# A Study Guide to an Antibody Interface on an Mrr-like Domain

## The surface under the antibody

The target is the Mrr-like N-terminal domain of a restriction system protein from Bacillota. The binder is an antibody Fv, made of a heavy variable domain (VH) and a light variable domain (VL). Residues are numbered sequentially along each chain, not by an antibody scheme.

Target sequence: MGHKNYYFPEKNVLKEATIEAIKELGGTATTQQINTKVAELLKLSEEILTLEDESGIGTMYEYRMRWIRTELKGKILNPKRGIWVLPEDKE

Starting binder: VH: EVKLVESGGGLVQPGGSLRLSCATSGFTDEIKRMAWVRQPPGKALEWLAFIRQFALVVTTDYSASVKGRFTISRDNSQSILYLQMNTLRAEDSATYYCARNIAGATRSQYWGQGTLVTVSA VL: QVLMTQTPLSLPVSLGDQASISCRSSQSLLHNQGNNLLEWYLQKPGQSPKLLIYKATNRASGVPDRFSGSGSGTDFTLKISRVEAEDLGVYYCFQHYKAPYTFGGGTKLEIK

The two are predicted to dock like this:
Amino acid sequence: MGHKNYYFPEKNVLKEATIEAIKELGGTATTQQINTKVAELLKLSEEILTLEDESGIGTMYEYRMRWIRTELKGKILNPKRGIWVLPEDKE
Amino acid sequence: EVKLVESGGGLVQPGGSLRLSCATSGFTDEIKRMAWVRQPPGKALEWLAFIRQFALVVTTDYSASVKGRFTISRDNSQSILYLQMNTLRAEDSATYYCARNIAGATRSQYWGQGTLVTVSA
Amino acid sequence: QVLMTQTPLSLPVSLGDQASISCRSSQSLLHNQGNNLLEWYLQKPGQSPKLLIYKATNRASGVPDRFSGSGSGTDFTLKISRVEAEDLGVYYCFQHYKAPYTFGGGTKLEIK
């Protein structure tokens, strides 16, 4: 039986949404474009998007998404600071 | 060989319901990144709905013209995408296509051949 | 909602002619990284649509090089350098920049 994470999406959800976001953005995207598109795709609420991280300086969403991109290195490419690219699809 | 085949179209009265099926084959993964697009006779294509999956989470999007009346869903065990159409109107008369990978920067896009729905008294 | 306007509605040609089809969007389809989220489709008579061009300028797999897409932002053009019989049908532009996603009204390419 599935259980909804009422406050924050699971890592695997965020990873797959990140890949889809870059794809729908044309295969190349900035960090900001990815974070915005993922929020749109997952229909994340303003409540979730504004939850502060432990430091109180940034948001939990921004913190988690940095980690997600790090874990996706190898599946997504980072040729320049702040720029993320999907490898070309195989036919 | 990747293949999409729509079925379930036919004649239905206004206010009625109909469920379209899109049988998918030749994919190795779950049903995702799939859409319904319709085309009334002699008119332009209209995107209707999109289904996405992210691990265990499934999200859907609809055009304003069908939101609240139509539901996109899937059965991964049977490899079938569905469109449940309720409260049908004459303007819903069209050929209905299922498609995979529209709205993405990809060269691997697939369409079915379409199924005709006619809403008429 | 992003409105997509195609011109002309009908484009009669002779085989071997160059053809040019215009698509205008009510708002920019350009992302900051230079990706225009604009696609071109061909629907031949009695067939389902087929993707021709993605990201405004990239040919899809198997699409001949006589097809080329150009433009950016709100103004886009599809050109066919030498029309062949297999190119006849209805051409649609499609935006996926912002949901709800929208097609243009279509341009019918037909023999004079």

The binder covers a mostly helical face of the target. Small and greasy residues (V13, A17, L41, L42) lie close to a set of acids (E16, E20, E24). Nearby are L25, G26 and T28, and the loop residues P9, K43 and L44. In the starting design, VH F54 packs on the greasy patch and its acidic rim, VH R33 pairs with E20, and VH R52 pairs with E20 and E24. The VL mostly meets the stretch from L25 to A29.

All structures and outcomes here are computed, not measured: a computational interface score, rather than an experiment, lies behind every effect on binding described below. Each mutant is compared with the running best, which changes only when a mutant replaces it.

## CDR-H2 over the greasy patch

Q: VH F54 sits in CDR-H2. What does the replacement F54Y do?

A: It is strongly disfavored by the calculation, and the starting design stays the running best. F54 packs on V13, E16, A17, E20, L41 and L42 of the target. With Y54 the model finds no dependable placement, so its new contacts cannot be read. The added hydroxyl probably suits this greasy patch poorly.

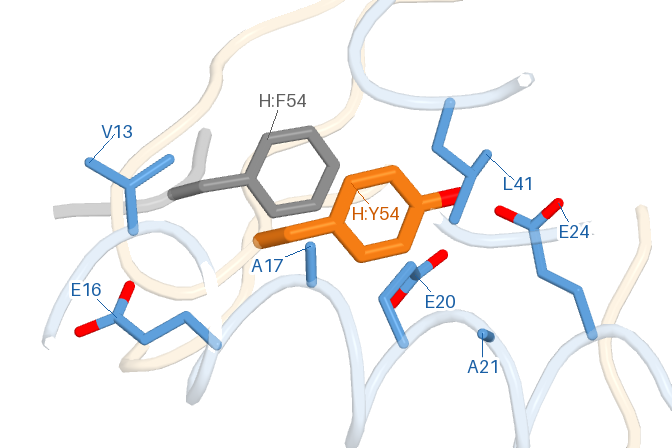
VH F54Y, laid onto the earlier design's pose, with the old side chain in gray, the new one in orange and target residues such as V13, A17, E20 and L41 in blue. Throughout, dashed lines are the polar contacts of just the one model drawn; the description keeps to bonds found in a majority of the models.

Q: What if the same residue becomes a larger aromatic, F54W?

A: This mutant scores far below the running best, which is kept. F54's packing on V13, E16, A17, E20, L41 and L42 is again replaced by a pose too uncertain to interpret. Tryptophan is greasy enough, so its extra bulk is the likelier problem.

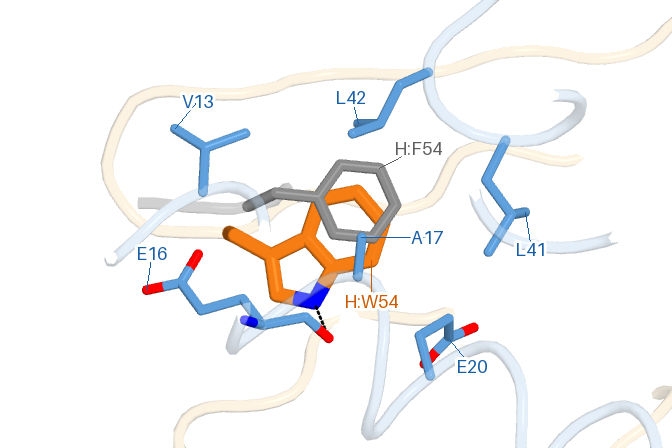
VH F54W, shown with target residues V13, E16, A17, E20, L41 and L42.

Q: Two neighbors in CDR-H2 change together: F54R and A55V. How does the pair fare?

A: Predicted affinity falls sharply, and the running best is unchanged. Before, F54 covers the greasy patch, while A55 packs on N12 and V13 and its backbone hydrogen-bonds to E16. Neither new side chain has a trustworthy position. A charged arginine is a doubtful match for V13, L41 and L42, but the two replacements cannot be judged separately here.

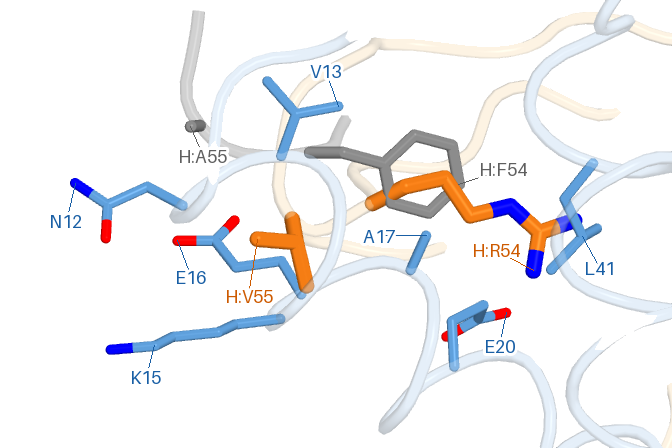
VH F54R and A55V, laid onto the earlier design's pose, with target residues including N12, V13, E16 and L41.

## CDR-H3 beside E24

Q: VH A103 lies in CDR-H3. What follows from A103V?

A: This mutant is predicted to bind much more tightly, and it becomes the running best. A103 has only a marginal contact with E24, whereas V103 packs on it. The larger side chain plausibly fills space that alanine leaves open. Still, the model also loses the salt bridge from VH D61 to K43 and a hydrogen bond from VL H31 to Q33, so the contacts alone do not account for so large a gain.

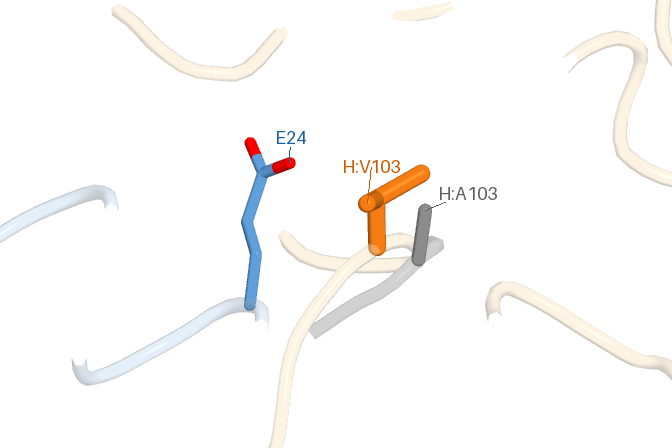
VH A103V, shown with target residue E24.

## CDR-H2 and CDR-L1 along the helices

Q: With V103 in place, VH V57 in CDR-H2 is replaced by a large aromatic, V57W. What happens?

A: The replacement is favored by the calculation, by a plain margin, and is carried forward. V57 touches only V13. W57 packs on P9, V13, L42 and L44, and its side chain hydrogen-bonds to the backbone of L42. The broad aromatic surface probably suits these greasy neighbors. Nearby, VH K32 gains a salt bridge with E16, while A55 loses its packing on N12 and V13.

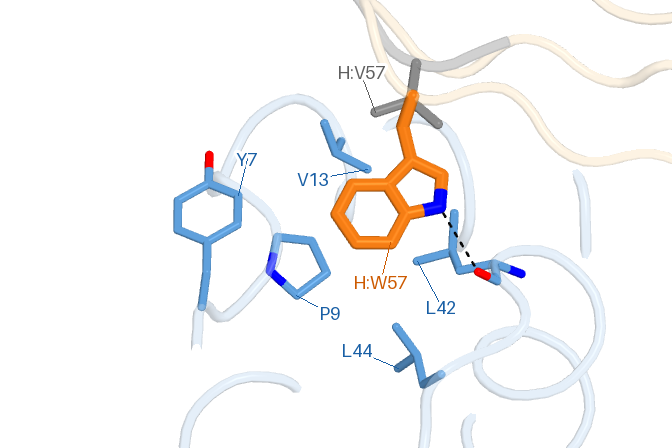
VH V57W, shown with target residues Y7, P9, V13, L42 and L44.

Q: On this new background, VH F54Y is combined with VL N32Y in CDR-L1. Does the pair help?

A: It is predicted to weaken binding by a large margin, so the running best stays. This time Y54 is placed clearly and keeps F54's contacts with V13, E16, A17, E20 and L42, but not the one with L41. VL N32 hardly meets Q33, while Y32 packs on T28, T30 and I83. New light-chain contacts therefore do not rescue the pair, though the drop cannot be assigned to one replacement from this mutant alone.

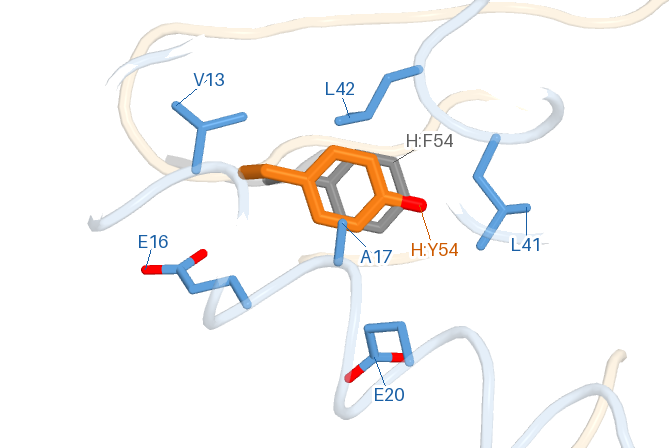
VH F54Y, shown with target residues V13, E16, A17, E20, L41 and L42.

Q: What if VH F54 becomes a small polar residue, F54N?

A: The mutant scores far below the running best and is not kept. F54's packing on V13, E16, A17, E20, L41 and L42 gives way to an unreliable pose, so there are no contacts to read for N54. Asparagine is smaller and polar, and likely covers the greasy patch poorly.

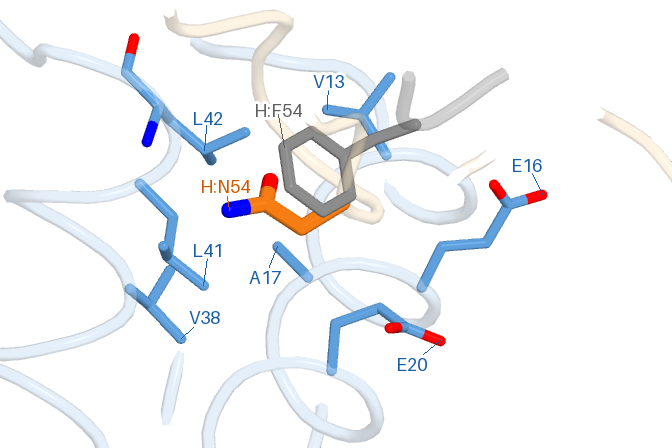
VH F54N, laid onto the earlier design's pose, with target residues including V13, A17, L41 and L42.

Q: VH W57V restores the earlier valine, and VL Q33D adds an acid in CDR-L1. What is the effect?

A: Predicted affinity drops steeply, leaving the running best as it was. W57's packing on P9, V13, L42 and L44 shrinks to V13 alone, and its hydrogen bond to the backbone of L42 goes. VL Q33 packs on T28 and A29, but D33 only on T28. The lost aromatic surface probably contributes, although the acid changes at the same time.

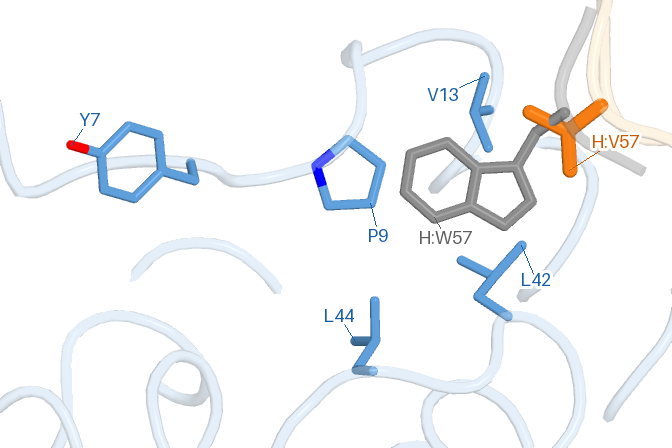
VH W57V, from the mutant that also carries VL Q33D, shown with target residues Y7, P9, V13, L42 and L44.

Q: The same VH W57V is now paired with VL Q33N. Is the result any different?

A: This mutant is also predicted to bind more weakly, but the loss is plain rather than large; the running best remains. V57 again keeps only V13. N33 gives up the packing on T28 and A29 and instead hydrogen-bonds to the backbone of L25 and T28. Since both mutants share W57V, the comparison suggests that neutral asparagine is tolerated better than charged aspartate at VL 33.

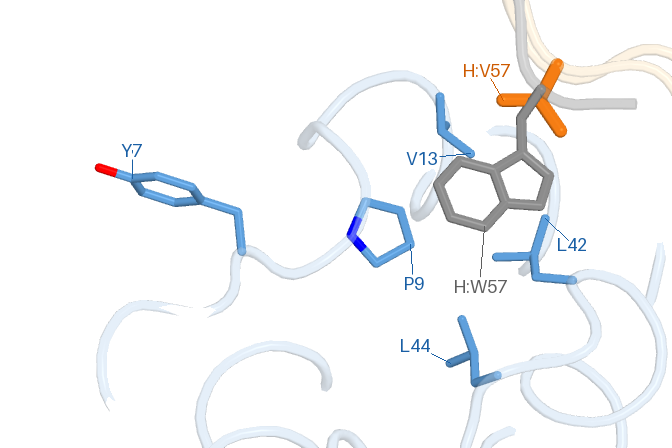
VH W57V, from the mutant that also carries VL Q33N, shown with target residues Y7, P9, V13, L42 and L44.

## The CDR-H2 charge facing E24

Q: VH R52 is a basic residue in CDR-H2. What does R52H do?

A: It is heavily disfavored by the calculation, and R52 stays in the running best. R52 forms a salt bridge with E24 and packs on L41; H52 keeps only the packing. Losing a firm positive charge opposite an acid is the likely cost. VH D29 also ends up near E91, which has the same charge.

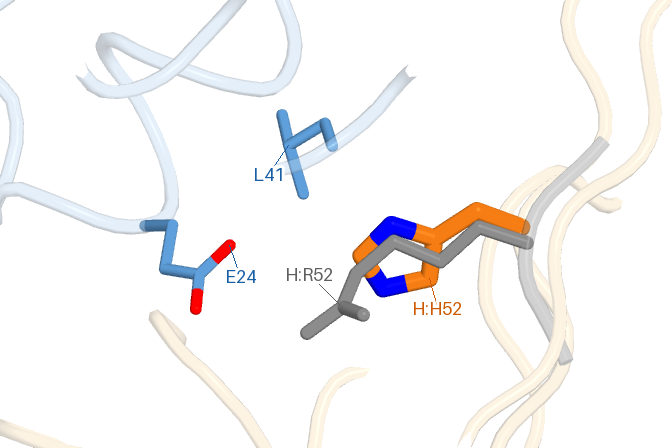
VH R52H, shown with target residues E24 and L41.

Q: What if the charge is reversed, with R52D?

A: Again the score falls a long way below the running best, which is retained. The salt bridge with E24 and the packing on L41 disappear, and the binder settles in a different pose where D52 pairs with R64. An acid at this position would probably be repelled by E24.

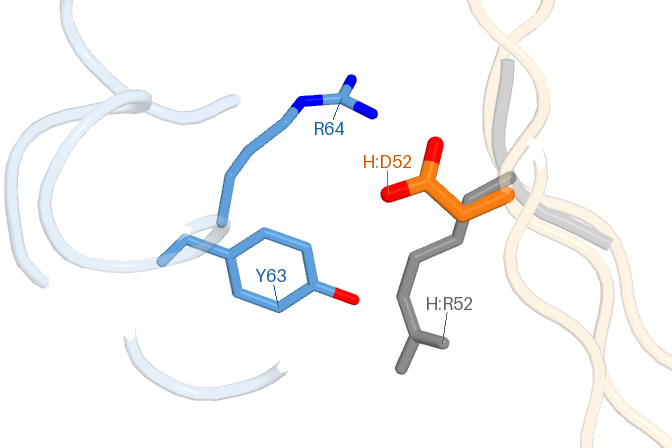
VH R52D, with the old binder laid onto the new pose, shown with target residues Y63 and R64.

## CDR-H1, CDR-L1 and CDR-L3

Q: R33F in CDR-H1 of the VH is joined by H31L in CDR-L1 of the VL. How does the pair score?

A: It scores plainly above the running best and takes its place. R33 makes a salt bridge with E20, whereas F33 packs on that same residue. VL H31 packs on L25 and hydrogen-bonds to the backbone of L25 and T28; L31 keeps only the packing. The leucine may suit greasy L25, but polar contacts are lost at both positions, so the contacts do not clearly explain the gain or show which replacement brings it.

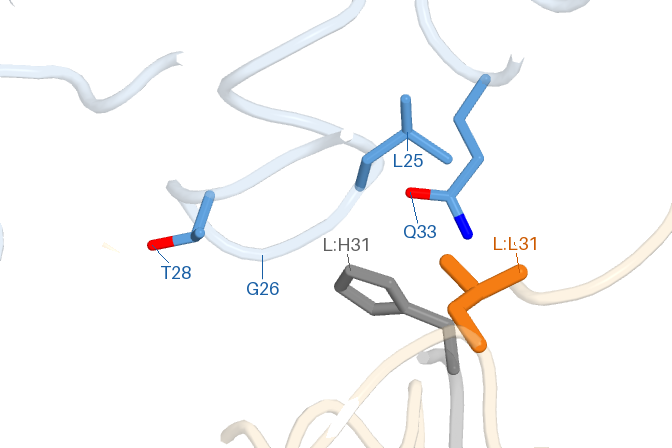
VL H31L, shown with target residues L25, G26, T28 and Q33.

Q: VL Y101 is in CDR-L3. What does Y101T change?

A: The prediction is essentially level, and the mutant is not carried forward. Y101 makes only slight contact with E24 and K37, and T101 makes no lasting one. With so little contact at stake, a flat result is unsurprising. VL H96 gains a hydrogen bond to the backbone of E24.

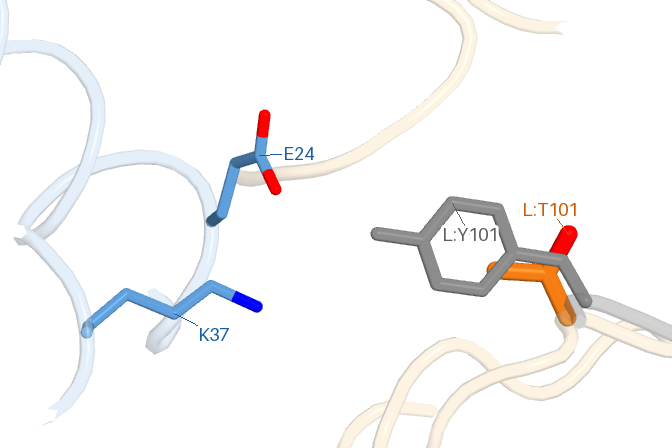
VL Y101T, shown with target residues E24 and K37.

Q: Two greasy side chains are swapped for isoleucine: VH V103I and VL L31I. What then?

A: Predicted affinity hardly moves, and the running best keeps V103 and L31. I103 still packs on E24, and I31 still packs on L25. The similar greasy character of the side chains probably explains the tie, even though VL N35 loses a hydrogen bond to the backbone of L25.

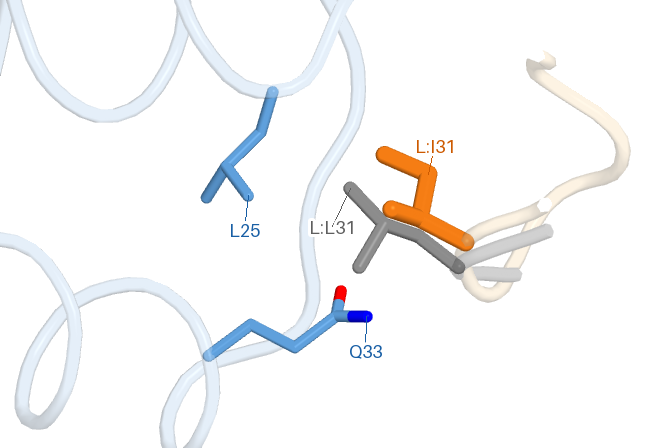
VL L31I, shown with target residues L25 and Q33.

## Position 54 on the newer background

Q: VH F54N is tried again, now alongside W57, F33 and L31. Does the new setting change the answer?

A: No: it is still predicted to weaken binding greatly, and F54 is kept. N54 now has a readable position, but it swaps the broad packing for a hydrogen bond to E16. The VH K32 salt bridge and the A55 backbone hydrogen bond, both to E16, are lost. One polar contact probably cannot replace the broad greasy one.

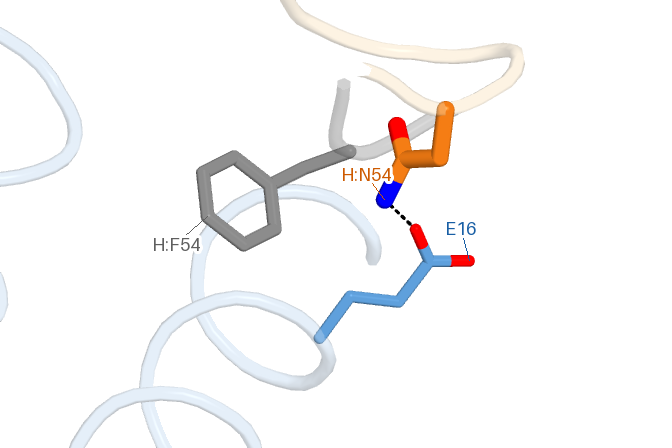
VH F54N, with the old binder laid onto the new pose, shown with target residue E16.

Q: And F54Y by itself on this background?

A: The calculation again puts it far below the running best, which stands. Y54 still packs on V13, E16, A17, E20 and L42, losing only L41. The added polar hydroxyl is a reasonable suspect, but so small a change in contacts does not fully explain so large a drop.

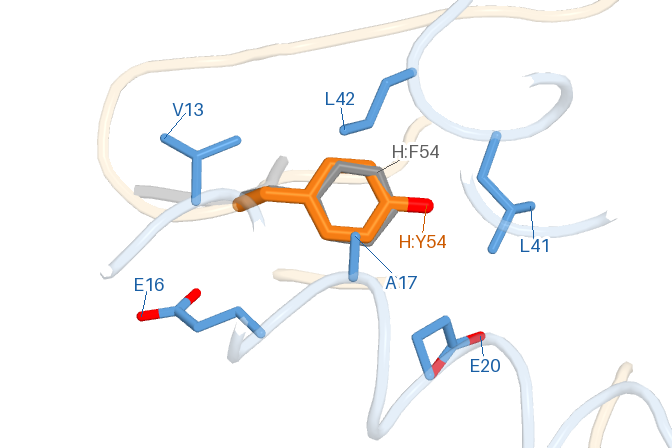
VH F54Y, shown with target residues V13, E16, A17, E20, L41 and L42.

## The best-scoring design

The overall best differs from the start by VH R33F, V57W and A103V and VL H31L, and is predicted to bind far more tightly. In its model, VH R107 forms a salt bridge with E20, the acid that R33 pairs with at the start.

Final binder: VH: EVKLVESGGGLVQPGGSLRLSCATSGFTDEIKFMAWVRQPPGKALEWLAFIRQFALWVTTDYSASVKGRFTISRDNSQSILYLQMNTLRAEDSATYYCARNIVGATRSQYWGQGTLVTVSA VL: QVLMTQTPLSLPVSLGDQASISCRSSQSLLLNQGNNLLEWYLQKPGQSPKLLIYKATNRASGVPDRFSGSGSGTDFTLKISRVEAEDLGVYYCFQHYKAPYTFGGGTKLEIK

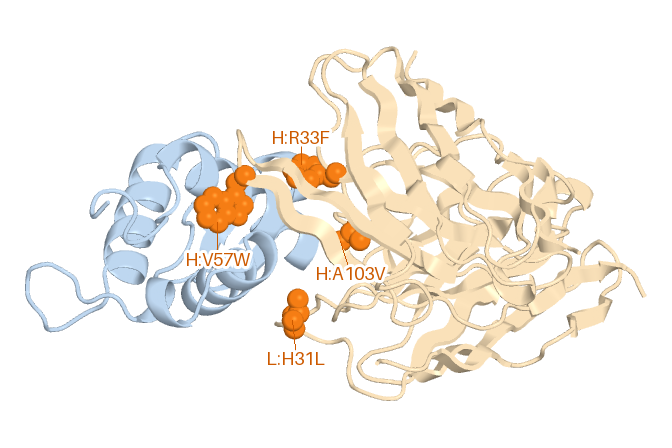
The whole final complex, with the target in pale blue, the binder in pale orange and the side chains that differ from the start as orange spheres.

## What this target wants from a binder

The predictions favor a phenylalanine at VH 54, over the patch formed by V13, A17, L41 and L42. Tyrosine, tryptophan and asparagine all score far lower there, as does arginine, though that was tested only together with A55V. Being aromatic or greasy is not enough; size and polarity both seem to matter.

At VH 57, tryptophan is favored over valine, reaching P9, L42 and L44 as well as V13. At VH 52, arginine is favored opposite E24, and both histidine and aspartate are best avoided. At VH 103, valine is strongly favored over alanine beside E24, and isoleucine looks equivalent, although it was tested only with a second replacement.

Other lessons are looser. Phenylalanine at VH 33 and leucine at VL 31 are favored as a pair, with their separate shares unknown. Isoleucine also seems acceptable at VL 31, next to L25. At VL 33, an acid looks less suitable than asparagine, but both were tested only with the loss of W57. VL 101 appears to have little influence.

Overall, the predictions favor a well-fitted greasy core in the VH, a positive charge facing E24, and a greasy VL contact at L25. They advise against polar or oversized side chains at VH 54 and against an acid at VH 52.